# Building Around an Arginine: A Minibinder for a DUF3368 Protein

An arginine sits on a helix of this target, with acidic residues and lysines as close neighbors. It can form salt bridges, accept packing against its long side chain, or repel a badly placed positive charge. Around it lie greasy patches and a loop rich in phenylalanine, so a binder here has to handle both charge and oil.

The target is a DUF3368 domain-containing protein from Phaeodactylibacter sp., and the binder is a 63-residue minibinder. Every structure and effect described here comes from a computer model and, however plausible, has not been tested in the lab.

Target sequence: MIVVSDTSAITNLIQIDHLWLLREVYQNIIIPQAVYDELVSDTKNKLIIESLSWIKIKEVKENDITRNLKEVLDPGESEAITLALELDADFIIIDEKKGRKIAEDYGLRKIGLVGILVESKRKGLIKEVRNLLEQLIEKANFFVSEKLYKDVLFQLNEL

Starting binder sequence: DDYNAMSSYEDIMYYVLERDPDPEAEKVQVLYDSVKDYKDNNEVSEEAKELLEKAGKLLEKLQ

Co-folded model of the target and the binder:
Amino acid sequence: MIVVSDTSAITNLIQIDHLWLLREVYQNIIIPQAVYDELVSDTKNKLIIESLSWIKIKEVKENDITRNLKEVLDPGESEAITLALELDADFIIIDEKKGRKIAEDYGLRKIGLVGILVESKRKGLIKEVRNLLEQLIEKANFFVSEKLYKDVLFQLNEL
Amino acid sequence: DDYNAMSSYEDIMYYVLERDPDPEAEKVQVLYDSVKDYKDNNEVSEEAKELLEKAGKLLEKLQ
């Protein structure tokens, strides 16, 4: 399985001390240089990322796709989509609305933070998604309405 | 501000519609109504539209 990740899911999982879920679900994840650069701009993240052998950094080839994507997306998203295409990735981990739409237009399969939490529960790695979702809302850059929060938990039998 | 709404709804729709072998009609209906309401007020991806259509067809079968 080849999984390429953008920045946001990694930073959110670090903030709730659950980055280890990505290893258990996917075994290895691949990030482009631009995502690595974003992550390590925070010293805490730098120490964490550099300690993990299962996060692999790969450079993208500069081509017309990469250059065109950088005109409409930030460098991390642009390089994550490019790298996923180069590697024929099984999934791209991406939450940002515009980036997800573009990844879809290229035929990439997407998964976001909620999907990772749901898969983690299905695998028995976590008992409840509710607790983690509450931590994301409180501590991280995860912005959802009360309605969405309840809709997700209703589907998971956690209301 | 519901920045994570589209990704979250897409992910949970995929789980309910593609991974659940025996989805409950009530859950599919609630999800359909919530995502349809979201779509009426926001731009959504083509995947979200496809998942919503799949949910609608499933509801017809479950009735």

The arginine is the target's Arg100. In the starting model, the binder's first helix runs past it, with Asp11 and Glu10 both forming salt bridges to it. The second helix lies near the target's Phe154 and Gln155. The starting design is the first current lead, and each variant is compared with the lead of its moment.

## Y15I

What happens when Tyr15, on the binder's first helix, becomes isoleucine? The variant is predicted to bind more tightly, and it becomes the current lead. Tyr15 packs only on the target's Val118, while Ile15 packs on Gly115, Val118, Glu119 and Arg122. A compact, greasy side chain probably suits this patch better than a large ring with a polar tip.

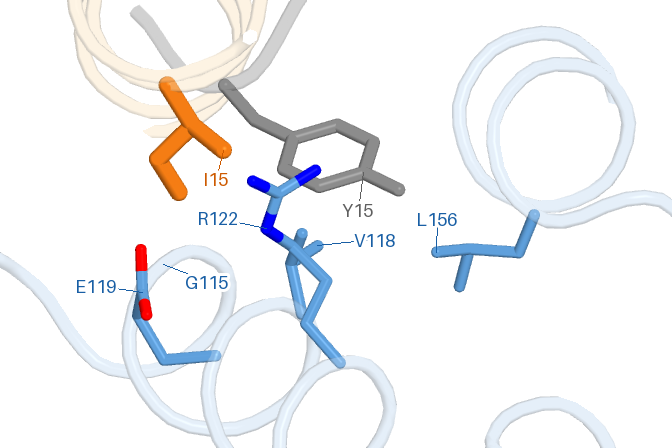
Y15I with the old side chain in gray, the new one in orange and target residues including Gly115, Val118, Glu119 and Arg122 in blue. Each close-up shows one of several predicted models, with close polar atoms joined by dashes; a bond that most other predictions lack is treated as absent in the text.

## I15N

Can the same position take a polar side chain, asparagine? This mutation is predicted to destabilize the complex severely, so Ile15 stays. The lead's isoleucine packs on Gly115, Val118, Glu119 and Arg122, but the model can't place the asparagine variant with confidence, leaving no new contacts to read. The likely problem is polarity: asparagine is a poor replacement for a greasy side chain beside Val118.

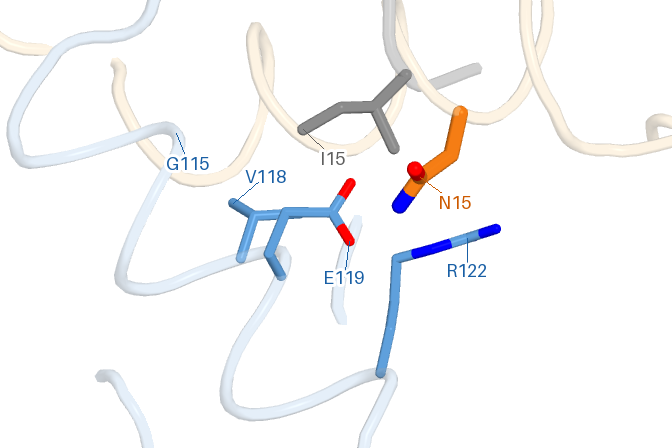
I15N laid onto the earlier design's pose, near the target's Gly115, Val118, Glu119 and Arg122.

## L31F

Leu31 sits on the second helix, just grazing the target's Gln155. Would phenylalanine do more there? Predicted affinity falls sharply, and the current lead is unchanged. Phe31 does pack on Asp151 and Gln155, but nearby Lys27 loses its backbone hydrogen bond to Gln155, and Ile15 loses its packing on Glu119. The bulkier ring may disturb its surroundings more than its own contacts repay.

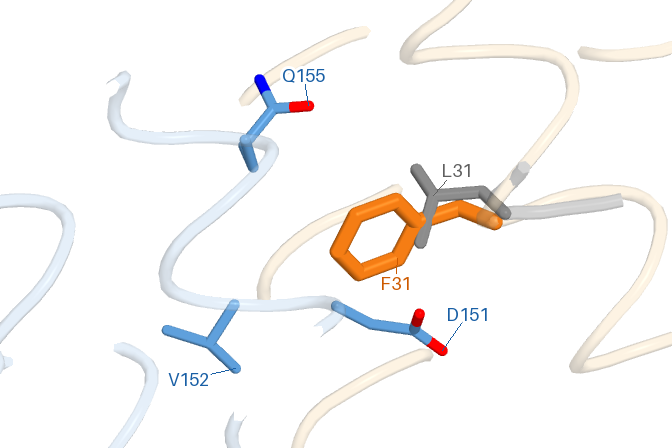
L31F beside the target's Asp151, Val152 and Gln155.

## D11K

Asp11 faces Arg100 from the first helix. What if its charge is reversed, with lysine in its place? Predicted binding is far weaker, and the aspartate is kept. In the lead, Asp11 forms a salt bridge with Arg100, and its side chain hydrogen-bonds to the backbone of Gly112 and Gly115. The lysine variant has no reliable modelled pose, but a positive charge facing Arg100 would be expected to repel it.

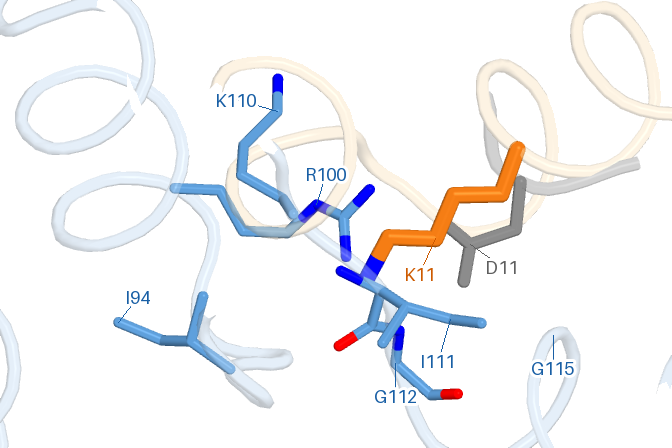
D11K laid onto the earlier design's pose, near the target's Arg100, Lys110, Gly112 and Gly115.

## Y14I

Tyr14, also on the first helix, packs on the target's Arg109. Does it matter if isoleucine takes over? Hardly: predicted affinity is about the same, and the lead stands. Ile14 makes no lasting contact with the target, so the tyrosine's packing on Arg109 seems to contribute little by itself.

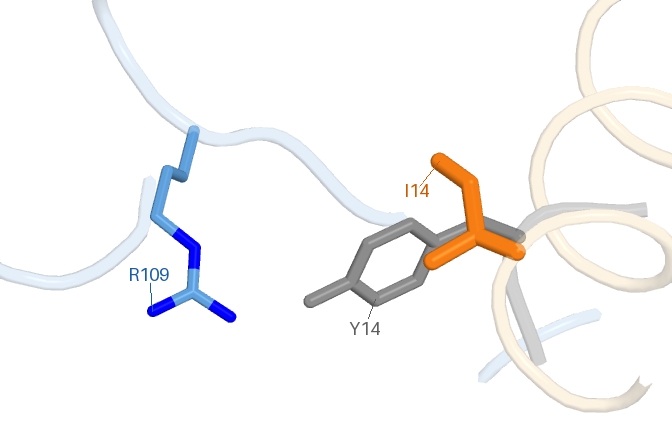
Y14I beside the target's Arg109.

## Y3H

Tyr3 belongs to the loop that leads into the first helix. Can histidine, a smaller and more polar ring, stand in for it? The variant is predicted to bind much more weakly and is not carried forward. The contacts don't account for so large a drop: in this lead Tyr3 only brushes Glu96, and His3 has no stable contact. Ser7 even gains a backbone hydrogen bond to Arg100.

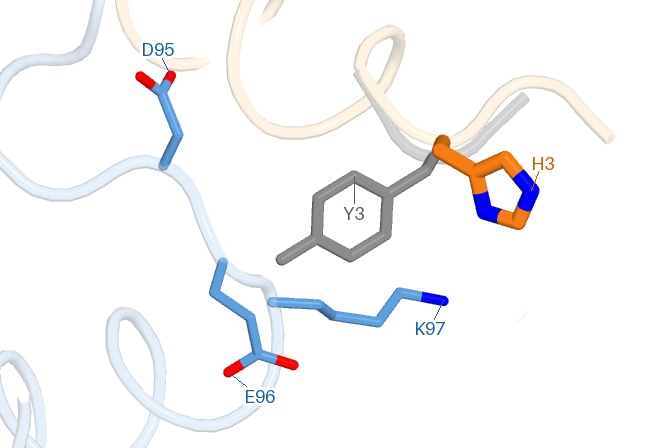
Y3H near the target's Asp95, Glu96 and Lys97.

## D2E

Asp2, one step earlier in that loop, packs on the target's Phe143 and Ser145 and hydrogen-bonds to Ser145. Does glutamate, with the same charge on a longer side chain, do as well? Predicted binding is essentially unchanged, so Asp2 remains. Glu2 holds none of those contacts consistently, which suggests that they add little to the predicted affinity.

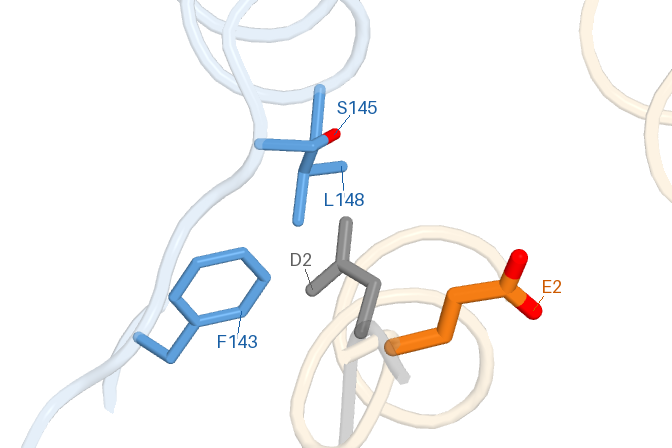
D2E near the target's Phe143, Ser145 and Leu148.

## V30K

On the second helix, Val30 packs on the target's Phe154. What if lysine replaces it? The mutation is predicted to leave the complex about as stable as before, and the lead keeps its valine. Lys30 still packs on Phe154, presumably through the greasy part of its long side chain. Elsewhere, Ser34 loses a hydrogen bond to Lys147 and Tyr14 gains packing on Phe91.

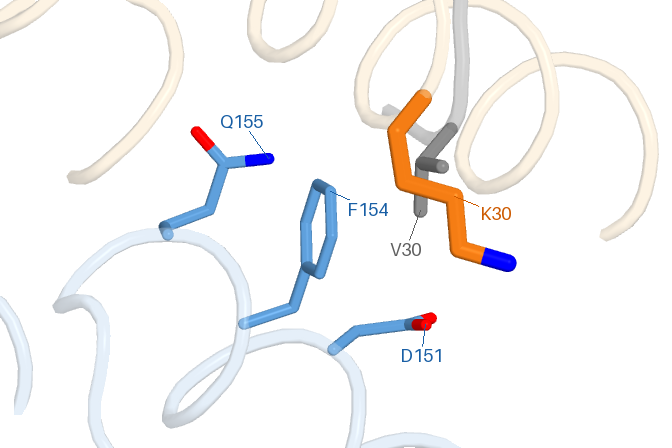
V30K near the target's Asp151, Phe154 and Gln155.

## S8N

Ser8, on the first helix, packs on the target's Val114 and Leu148. Is there room for asparagine, which is larger and still polar? The variant is predicted to bind far more weakly, so Ser8 stays. The model offers no trustworthy pose for it. A plausible reading is that a bigger polar side chain fits poorly against two greasy residues.

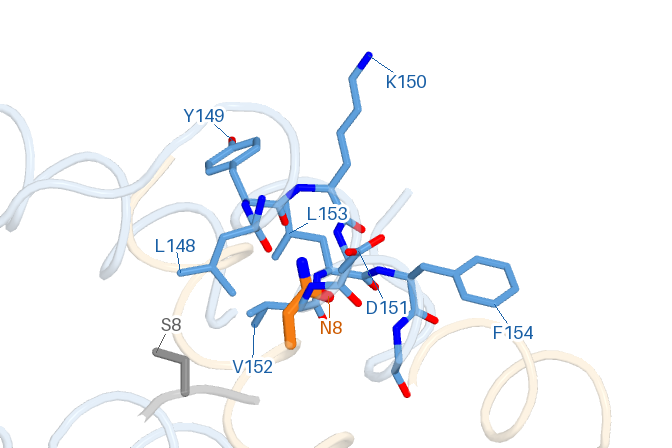
S8N laid onto the earlier design's pose, near target residues including Leu148, Asp151 and Val152.

## S45L

Ser45 sits in the loop before the third helix, at the edge of the target's Glu104. Would a greasy leucine be accepted? It is predicted to destabilize the complex strongly, and the serine is retained. Since Ser45 makes only slight contact with Glu104 and the variant's pose is uncertain, the contacts give no clear reason for the size of the loss.

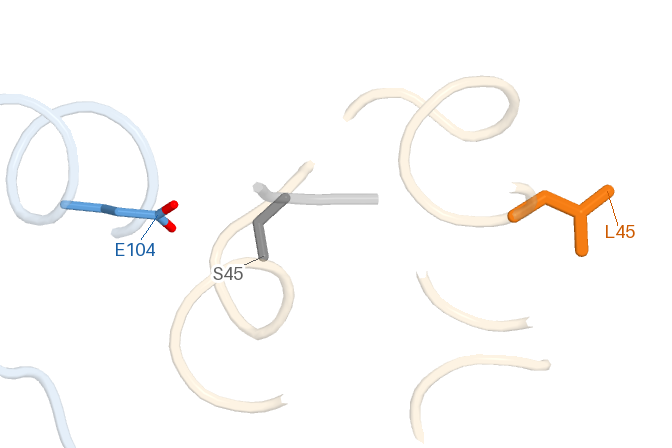
S45L laid onto the earlier design's pose, near the target's Glu104.

## S8A, E10M, Y14W and D37E

What do four mutations do together, three on the first helix and one, D37E, on the second? This variant is predicted to bind more tightly and becomes the current lead. Ala8 keeps the packing on Leu148. Met10 gives up Glu10's salt bridges with Arg100 and Lys110, along with its repulsion from Glu104. Trp14 packs on Phe91 as well as Arg109, while Glu37 has no steady contact. The large aromatic at 14 may help, but the gain belongs to the set, and no single mutation can claim it.

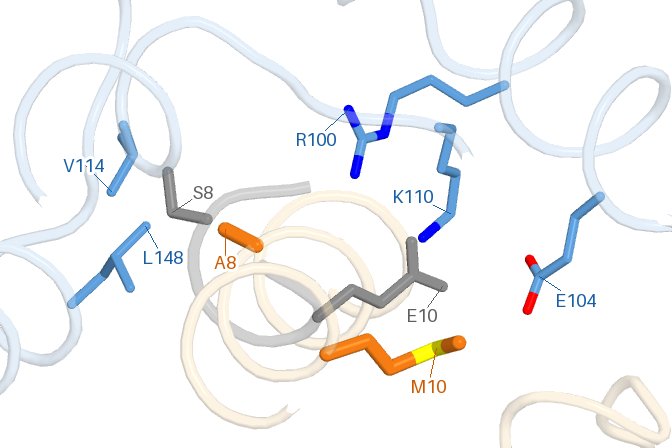
E10M and S8A near the target's Arg100, Glu104, Lys110, Val114 and Leu148.

## V35A

Val35, on the second helix, has no steady contact with the target. Can trimming it to alanine matter? Predicted affinity rises, and Ala35 joins the current lead. It doesn't touch the target either, so any effect must be indirect. Around it, Ala5 now packs on Leu148, Ser34 hydrogen-bonds to Asp151 and Glu37 forms a salt bridge with Lys147, while Tyr9 loses a hydrogen bond to Lys147. Why the smaller side chain would bring this about isn't clear from the contacts.

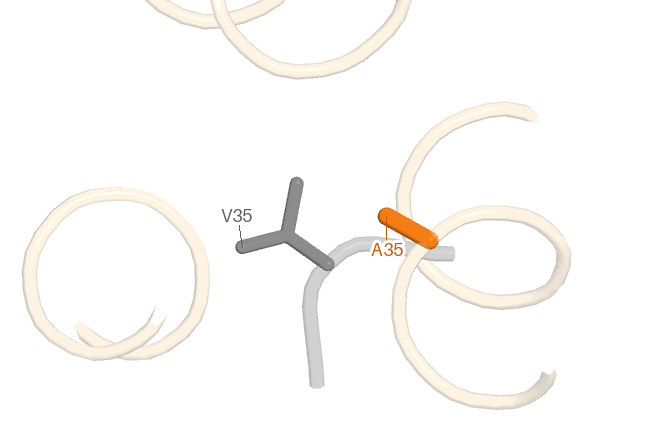
V35A on the binder, with no target residue close enough to be drawn.

## W14R

Trp14 now packs on the target's Phe91 and Arg109. What if arginine replaces it? Predicted binding holds level, and the tryptophan stays. Arg14 loses that packing and sits near the like charge of Lys110, but its side chain hydrogen-bonds to that residue's backbone. These losses and gains may roughly cancel.

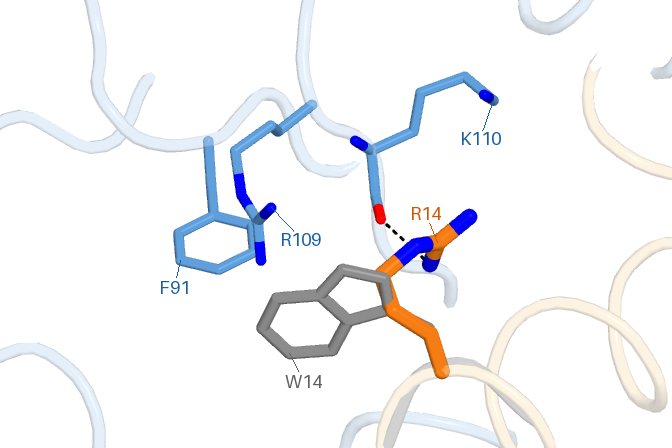
W14R near the target's Phe91, Arg109 and Lys110.

## L31Y

How does Leu31 fare against tyrosine, a ring with a polar tip? The mutation is predicted to weaken binding greatly, and leucine remains in the lead. Tyr31 packs on Val152 and Gln155, yet the whole pose shifts, and Tyr3 loses its hydrogen bonds to Asp95 and to the backbone of Leu113. As with phenylalanine, the added bulk is the likely culprit.

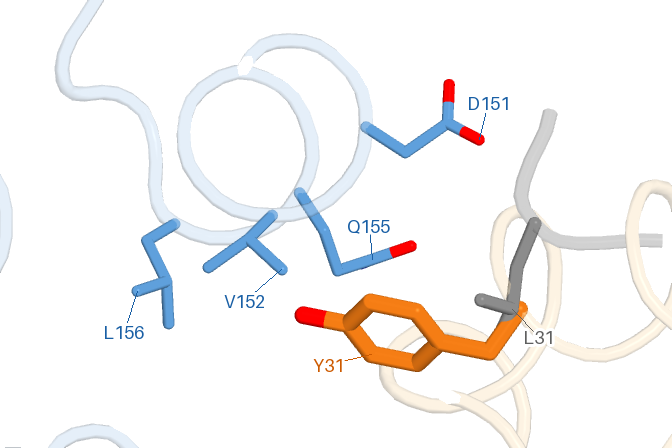
L31Y near the target's Asp151, Val152, Gln155 and Leu156.

## M10V

Met10 lightly touches Arg100, Glu104 and Lys110 from the first helix. Is the shorter valine any different? The variant is predicted to bind about equally well, so the methionine is kept. Val10 touches Arg100 and Arg109 just as lightly, and swapping one greasy side chain for another at such a loose contact would be expected to change little.

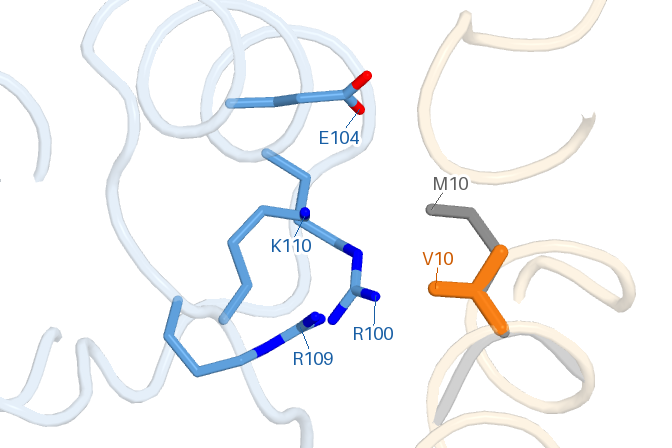
M10V near the target's Arg100, Glu104, Arg109 and Lys110.

## S7F

Ser7 hydrogen-bonds to Arg100 through both its backbone and its side chain. Can phenylalanine make up for that? Predicted affinity stays about where it was, and Ser7 is kept. Phe7 loses the hydrogen bonds but packs on Asp95, Glu96, Lys97 and Arg100, so broader packing may offset the lost polar contacts.

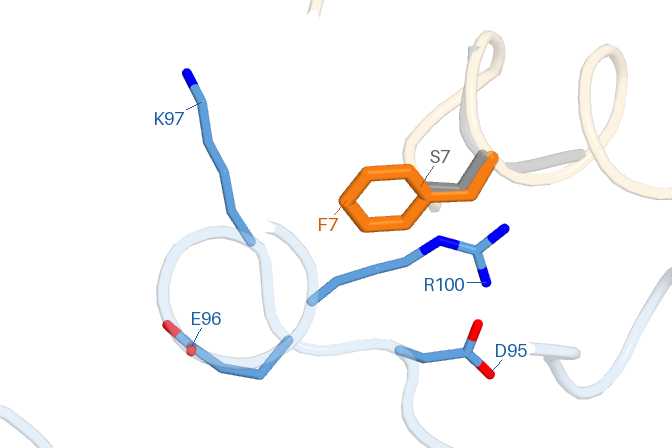
S7F near the target's Asp95, Glu96, Lys97 and Arg100.

## W14F

Does position 14 need tryptophan's double ring, or will phenylalanine's single one do? The two are predicted to bind about equally well, and Trp14 stays in the lead. Phe14 packs on the same two residues, Phe91 and Arg109, which suggests that the extra ring adds little.

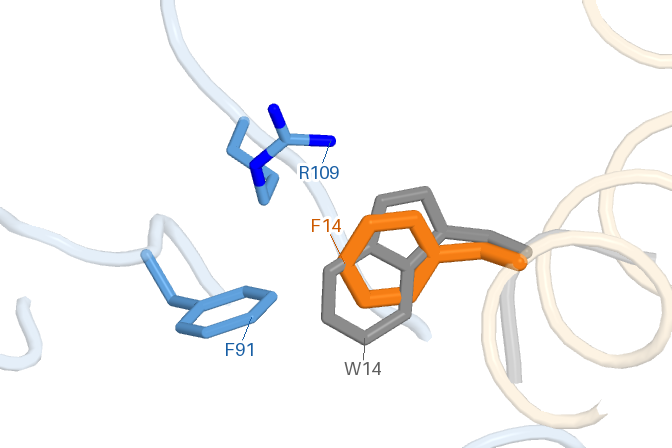
W14F near the target's Phe91 and Arg109.

## The final design

The best design overall is the V35A variant, which carries Y15I, S8A, E10M, Y14W, D37E and V35A. It is predicted to bind far more tightly than the starting design.

Final binder sequence: DDYNAMSAYMDIMWIVLERDPDPEAEKVQVLYDSAKEYKDNNEVSEEAKELLEKAGKLLEKLQ

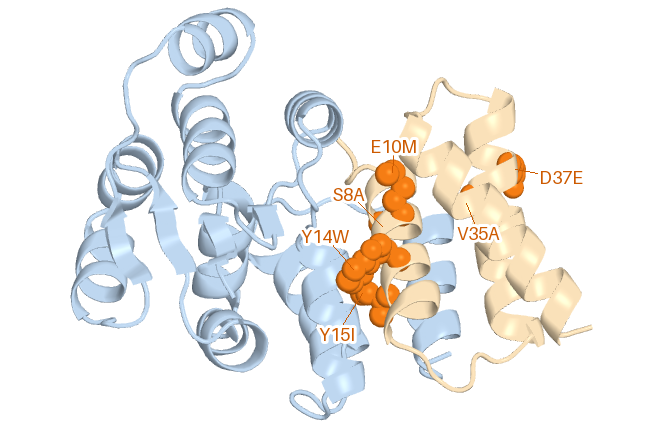
The whole final complex, with the target in pale blue, the binder in pale orange and the side chains that differ from the start as orange spheres.

## What this target wants from a binder

The predictions favor a first helix that brings both charge and grease. Position 11 should carry an acid to pair with Arg100, and a lysine there is best avoided. Position 15 calls for a compact greasy side chain against Gly115, Val118 and Arg122: isoleucine is favored over tyrosine, and asparagine is strongly disfavored. Position 8, beside Val114 and Leu148, should stay small. Serine and alanine both appear in leads, though alanine arrived with other mutations, and asparagine fares badly.

On the second helix, leucine is the choice at position 31, where both aromatic rings tried cost a great deal. Alanine is favored over valine at position 35, for reasons the contacts don't show. In the loops, the predictions favor keeping Tyr3 over histidine and Ser45 over leucine, again without a clear explanation.

Other positions look forgiving. Positions 2, 7, 10, 14 and 30 each accept at least one quite different side chain with little predicted change, so they offer room to adjust other properties of the binder.